# Side-chain changes in a minibinder for oyster lysozyme 3

The target was lysozyme 3 from the eastern oyster, Crassostrea virginica: SDAPCTNSGGVCQDDHLACHNGHYQSGLCTGGAHRRCCLTSASHTGSFSTGIVSQQCLQCICNVESGCKAIGCHFDVNSDSCGYFQIKEGYWHDCGSPGSSWRSCANDLACASKCVQAYMSRYIGFSGCSHSCESYARIHNGGPAGCKHTNTLGYWSHVHAQGCSHNSK

The starting design was a 69-residue minibinder: MRKKGEKISEEEARAVLYARNPENALRSAIEFVKEELSPEDYKKALEEMLEYFKKYPKLYKIVEKYKKQ

The two are predicted to dock like this:
Amino acid sequence: SDAPCTNSGGVCQDDHLACHNGHYQSGLCTGGAHRRCCLTSASHTGSFSTGIVSQQCLQCICNVESGCKAIGCHFDVNSDSCGYFQIKEGYWHDCGSPGSSWRSCANDLACASKCVQAYMSRYIGFSGCSHSCESYARIHNGGPAGCKHTNTLGYWSHVHAQGCSHNSK
Amino acid sequence: MRKKGEKISEEEARAVLYARNPENALRSAIEFVKEELSPEDYKKALEEMLEYFKKYPKLYKIVEKYKKQ
Repeated sequence: SDAPCTNSGGVCQDDHLACHNGHYQSGLCTGGAHRRCCLTSASHTGSFSTGIVSQQCLQCICNVESGCKAIGCHFDVNSDSCGYFQIKEGYWHDCGSPGSSWRSCANDLACASKCVQAYMSRYIGFSGCSHSCESYARIHNGGPAGCKHTNTLGYWSHVHAQGCSHNSK
Repeated sequence: MRKKGEKISEEEARAVLYARNPENALRSAIEFVKEELSPEDYKKALEEMLEYFKKYPKLYKIVEKYKKQ
């Protein structure tokens, strides 16, 4: 399958085509040797920490929250939300406080994604919802019961628009 | 998970504040206790929430809306 490429945010195509704002990487696509993964700077996903949430799902949530960038901290409702996934300090506590501090972890892609993975592992069973990207996105937005109430469907719609389907992980 | 008839715990209230979107988390928490508690205990839970979220105007306002229903 082409998953190694598409999970990295790339597109498998004939390498005679221009790979605009990017470069080709071999070994990520099926087909012949000339069908290679076009990886642009916008499609480069870096390594998210592994866990129950797929790399694709994390990419979609990351895009919605920050454009998948370390954007620092911004006050939101009751306290700052920080970094790639716009997590609050309490969220960071719930995920096991990885890294050296909340702010540094939230602005480090591997640490922030590790936190999201741990948060979902902690709460998906409590929720009673299917183990799917929709559930994870809605829990990210609305907390442990977020996947059960319609108030998070708008958030899911934005994540879905990033390319994650209802059936994805 | 809170047991039937049990008042909202401090940990459950903090989980609202810890969520990425505390307003949505609060709405979900209120709907849960509304489904699980008697009308009398639900009213008491809303009063406890008003006190707990007193310093968070947006969250306080959400609880007030549920109290008027």

Let's begin with the site. The target offered acidic side chains at Glu65, Asp76 and Asp94, a loop carrying Val77 and Asn78, and a stretch from His140 to Thr152 rich in glycine and other small residues. Every structure and binding effect here was computed, and would need an experiment to confirm it.

## Round 1: Tyrosine 18 to asparagine and lysine 55 to glycine

The predicted consequence of changing the binder's tyrosine 18 to asparagine and lysine 55 to glycine was much stronger binding. The starting design could not be placed reliably on the target. Now Asn18, in helix 1, hydrogen-bonded to the target's Asp94 and the backbone of Gly90, while its own backbone bonded to that of target Tyr91. Gly55, in a binder loop, made no lasting contact. This round alone could not divide the credit, and both changes were carried forward.

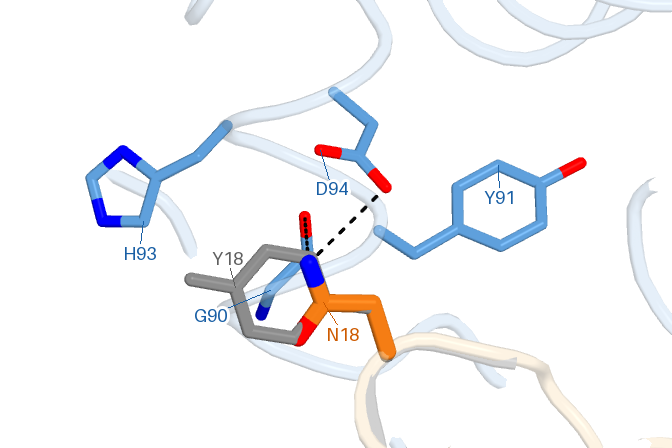
Tyrosine 18 to asparagine near target Gly90, Tyr91 and Asp94, with the old side chain gray, the new one orange and target residues blue. Dashes in these pictures mark polar contacts in a single prediction; the text counts only contacts that most of the models share.

## Round 2: Alanine 19 to tryptophan

Between the best design so far and the variant with alanine 19 changed to tryptophan, the better predicted binder was the former, by far. Ala19, in a binder loop, had just grazed the target's Lys88, Tyr119 and Asn141 through Gly143. With tryptophan, no dependable binding arrangement emerged, probably because there was no room for its double ring. Alanine stayed.

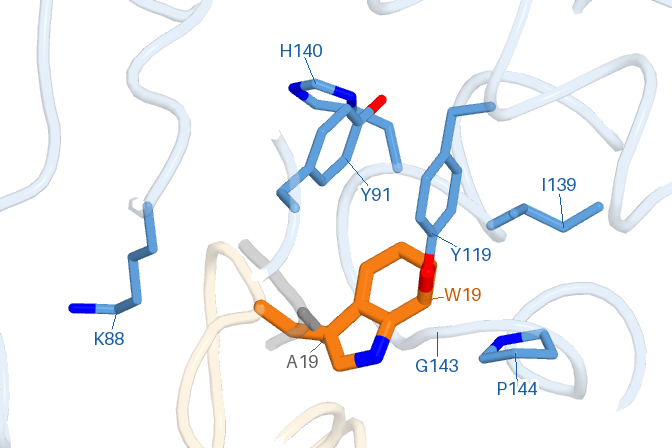
Alanine 19 to tryptophan among target Lys88, Tyr91, Tyr119 and His140.

## Round 3: Phenylalanine 32 to tyrosine

Introduced into the binder's helix 2, phenylalanine 32 to tyrosine was a neutral change for predicted binding. Either ring rested against the target's Phe126, so the added hydroxyl apparently offered little. Phenylalanine was kept.

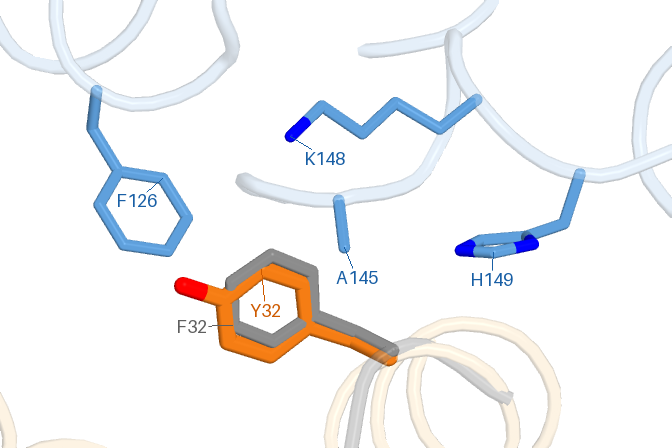
Phenylalanine 32 to tyrosine beside target Phe126, Ala145, Lys148 and His149.

## Round 4: Asparagine 24 to glutamine

Changing asparagine 24 to glutamine, also in helix 2, greatly weakened modelled binding. Asn24 had hydrogen-bonded to the target's Asn141 and Asn151, and glutamine kept those bonds while adding some packing. But look farther away: binder Arg14 lost its salt bridge to target Asp94, and binder Asn18 its bond to target Gly90. The longer side chain may have nudged the whole binder out of position. Asparagine stayed.

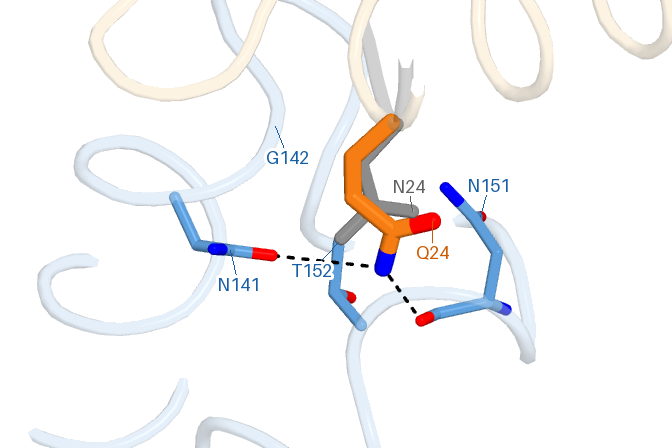
Asparagine 24 to glutamine beside target Asn141, Gly142, Asn151 and Thr152.

## Round 5: Glutamate 23 to lysine

Set against the best design so far, the variant with glutamate 23 changed to lysine was the better predicted binder. Both side chains, from helix 2, lay against the target's Val77. Elsewhere, binder Asn24 gained packing with target Asn151, and binder Leu59 with Val77. The target's Arg122 lost both a salt bridge with binder Glu11 and a repulsive approach from binder Arg14. Perhaps lysine's long hydrocarbon stem and positive charge better suited a valine next to the target's acidic Asp76. Lys23 was carried forward.

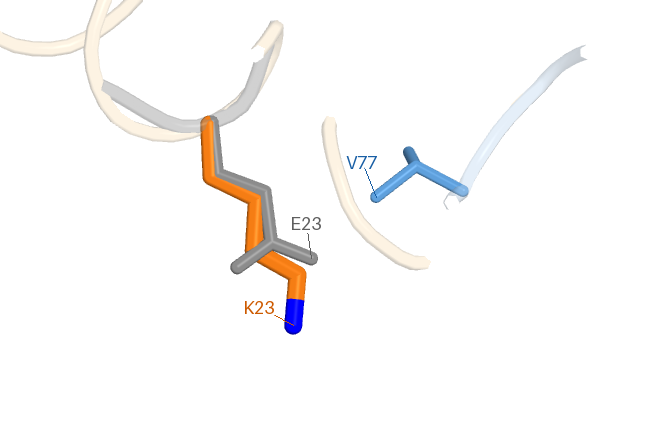
Glutamate 23 to lysine next to target Val77.

## Round 6: Leucine 59 to methionine

In the binder's helix 4, leucine 59 to methionine was a large setback for computed binding. Leucine had leaned on the target's Val77, whereas methionine found no regular partner. Binder Pro22 also let go of Val77, and binder Leu17 lost its backbone bond to target Asn78. New contacts elsewhere did not compensate. Branched leucine probably held this hydrophobic cluster together better than flexible methionine, and it was retained.

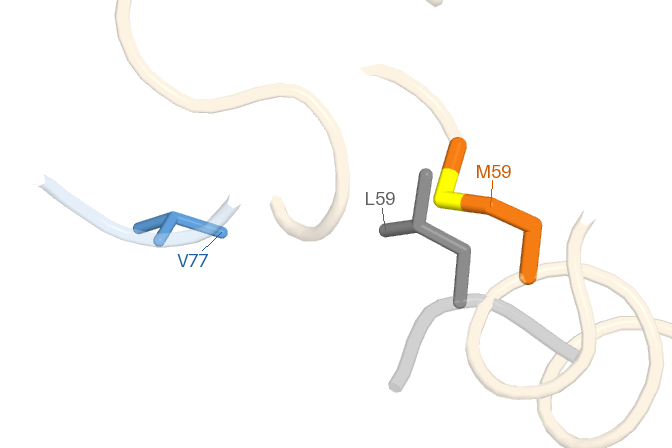
Leucine 59 to methionine next to target Val77.

## Round 7: Asparagine 21 to threonine and glutamate 35 to arginine

Together, asparagine 21 to threonine and glutamate 35 to arginine sharply weakened predicted binding. The binder's loop residue Asn21 had nestled against target Asn141, their backbones hydrogen-bonded, while Glu35 in helix 2 had only brushed target His149. The variant had no trustworthy placement. Threonine, which branches close to the backbone, may have distorted the loop, but neither change was tested alone. Both were dropped.

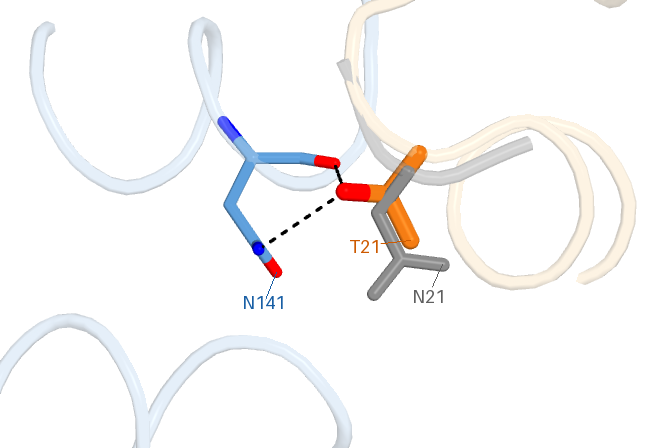
Asparagine 21 to threonine beside target Asn141.

## Round 8: Leucine 17 to tyrosine

Of the best design so far and its leucine 17 to tyrosine variant, the former was expected to bind better. Leu17, in helix 1, had bonded through its backbone to the target's Asn78. Tyrosine kept that bond, packed against Asn78 and also hydrogen-bonded to its backbone. Yet binder Asn18 lost its bond to target Gly90, and binder Asn24 the bond from its own backbone to target Asn151. The local gain seemed to cost the wider fit, and leucine stayed.

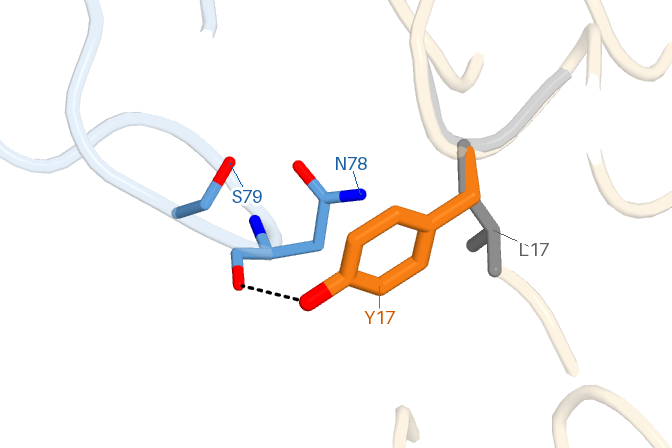
Leucine 17 to tyrosine beside target Asn78 and Ser79.

## Round 9: Asparagine 18 to aspartate

Introduced into this binder, asparagine 18 to aspartate was a major setback for predicted binding. Asparagine's amide could donate hydrogen bonds to the target's Asp94 and the Gly90 backbone. Aspartate, nearly the same shape but lacking that donor, lost those bonds and set a negative charge beside Asp94. That likely explained the result, and Asn18 remained.

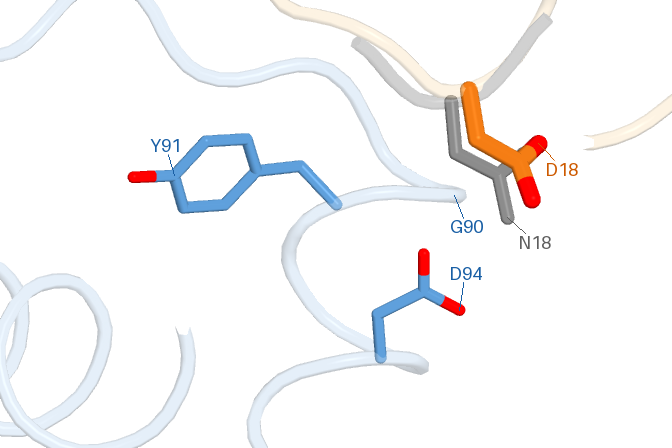
Asparagine 18 to aspartate near target Gly90, Tyr91 and Asp94.

## Round 10: Asparagine 18 to tyrosine

The computed consequence of returning asparagine 18 to tyrosine was much weaker binding. Tyrosine still touched the target's Gly90 and Asp94 and kept the backbone bond to Tyr91, but the side-chain hydrogen bonds vanished. Because binder Gly55 was still present, this comparison isolated position 18. Taken with aspartate, it suggested that well-placed hydrogen bonds mattered more here than contact alone. Asparagine was kept.

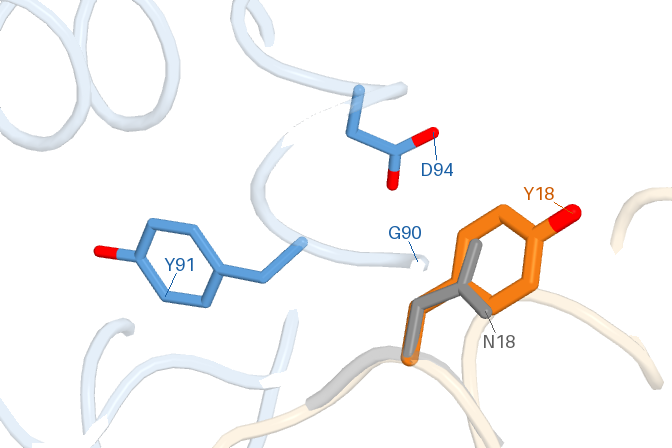
Asparagine 18 to tyrosine near target Gly90, Tyr91 and Asp94.

## Round 11: Asparagine 24 to proline

Compared with the best design so far, the asparagine 24 to proline variant was the poorer predicted binder. Proline retained a bond from its backbone to the target's Asn151, but gave up asparagine's packing there and its side-chain bonds to Asn141 and Asn151. Binder Leu17 and Asn18 lost hydrogen bonds too. Proline's ring had no polar group to replace the amide, a plausible cause of the decline. Asn24 stayed.

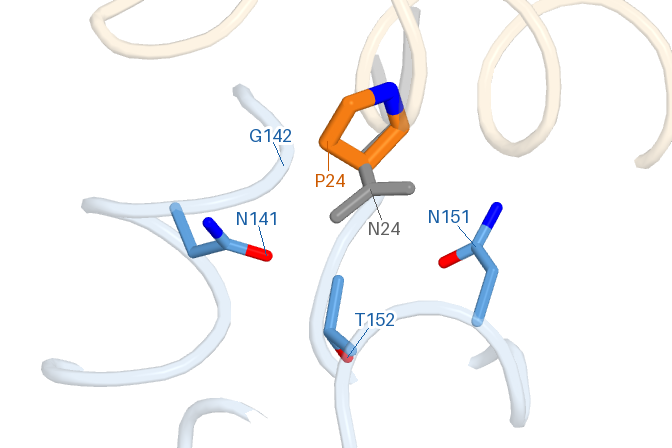
Asparagine 24 to proline beside target Asn141, Gly142, Asn151 and Thr152.

## Round 12: Glutamate 12 to valine

In the binder's helix 1, glutamate 12 to valine was neutral for modelled binding. Neither residue engaged the target consistently. Notice that binder Asn18 again lost its bond to target Gly90, this time while binder Met1 and Ser28 gained contacts, so that loss alone did not always spell trouble. The change was not adopted.

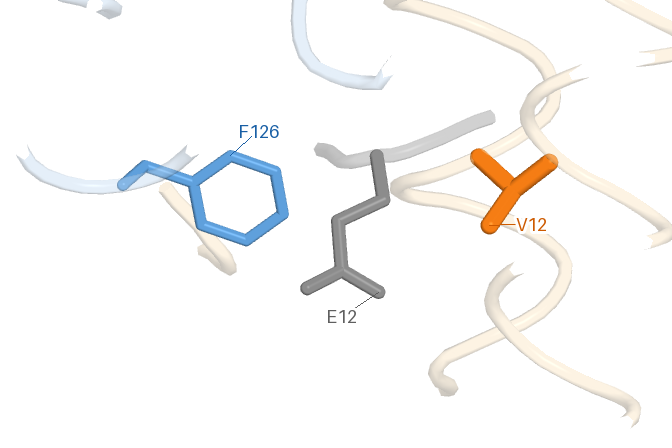
Glutamate 12 to valine, shown with target Phe126.

## Round 13: Phenylalanine 32 to leucine

Changing the binder's phenylalanine 32 to leucine slightly strengthened predicted binding. The ring's contact with target Phe126 disappeared, and leucine only skimmed the target's Ala145, Lys148 and His149. An aromatic ring was evidently dispensable, though the contacts did not explain the small gain. Leu32 was carried forward.

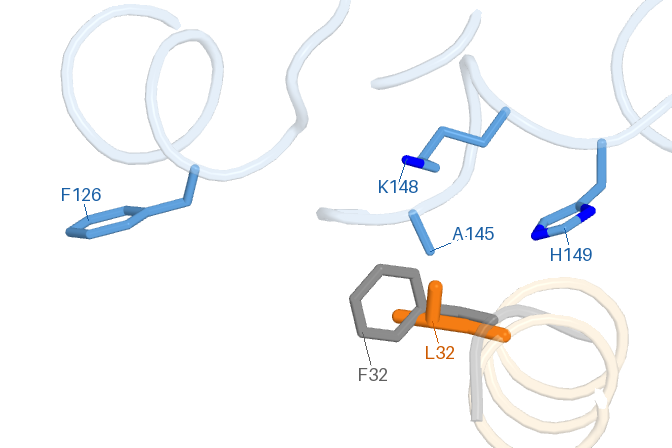
Phenylalanine 32 to leucine beside target Phe126, Ala145, Lys148 and His149.

## Round 14: Alanine 15 to isoleucine

Between the best design so far and its alanine 15 to isoleucine variant, the binding prediction favored the former. Both residues, in helix 1, sat against the target's Pro144. With isoleucine, binder Leu17 and Ser28 gained packing, but binder Asn18 no longer packed against target Asp94. The extra bulk may have shifted the helix. Alanine remained.

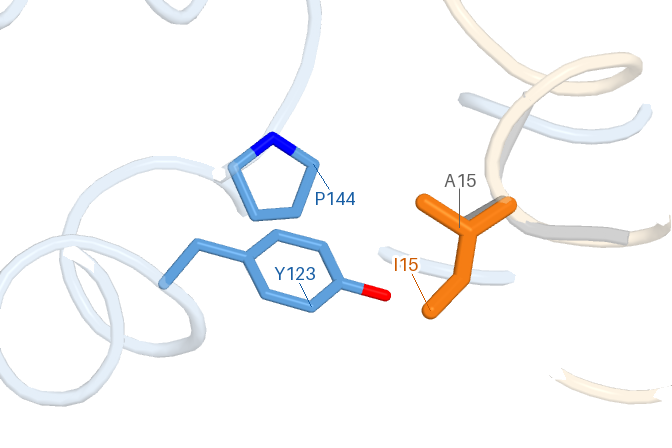
Alanine 15 to isoleucine near target Tyr123 and Pro144.

## Round 15: Alanine 25 to asparagine

Introduced into the binder's helix 2, alanine 25 to asparagine was a severe setback for predicted binding. Alanine had fitted against the target's Gly142, and with asparagine the binder could no longer be positioned with confidence. Glycine allows a very close approach, which probably left no space for a larger, polar group. Ala25 stayed.

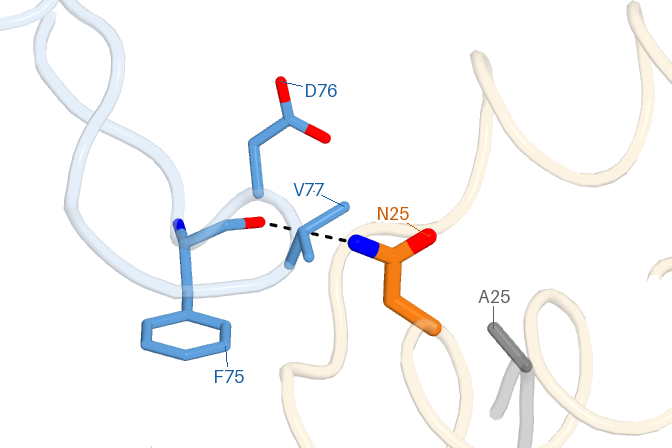
Alanine 25 to asparagine, with the old binder laid onto the new pose, near target Phe75, Asp76 and Val77.

## What this target wants from a binder

The best design overall came from round 13. It carried Asn18, Lys23, Leu32 and Gly55, had a confidently modelled interface, and was predicted to bind far better than the start.

Its sequence was: MRKKGEKISEEEARAVLNARNPKNALRSAIELVKEELSPEDYKKALEEMLEYFKGYPKLYKIVEKYKKQ

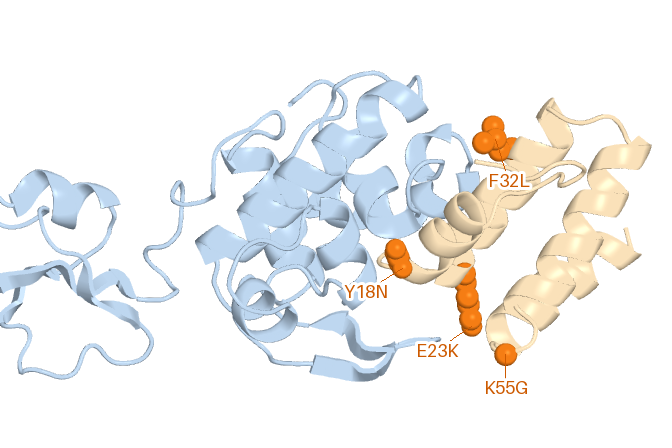
The whole final complex, with the target pale blue, the binder pale orange and the side chains that differ from the start as orange spheres.

So what should we take away? The predictions favored asparagine at binder position 18, hydrogen-bonding to the target's Gly90 and Asp94, and at position 24, bridging the target's Asn141 and Asn151. Even close relatives, aspartate at 18 and glutamine at 24, fared much worse. Between them, binder Asn21 paired backbones with target Asn141, and binder Arg20 formed salt bridges with target Glu65 and Asp76, although Arg20 was never varied and Asn21 never alone.

Around the target's Val77, the predictions favored a cluster of binder Pro22, Lys23, Lys58 and Leu59, with lysine preferred to glutamate at 23 and leucine to methionine at 59. They also favored small alanines at binder positions 15, 19 and 25, facing the target's Gly142 to Pro144. Positions 12 and 32 were more forgiving, with a slight preference for leucine at 32, and the contribution of Gly55 was never isolated.

The things to avoid, by these predictions, were bulk at those alanines, tyrosine at binder positions 17 and 18, a negative charge at 18 facing the target's Asp94, and extra local contacts that came at the expense of the rest of the interface.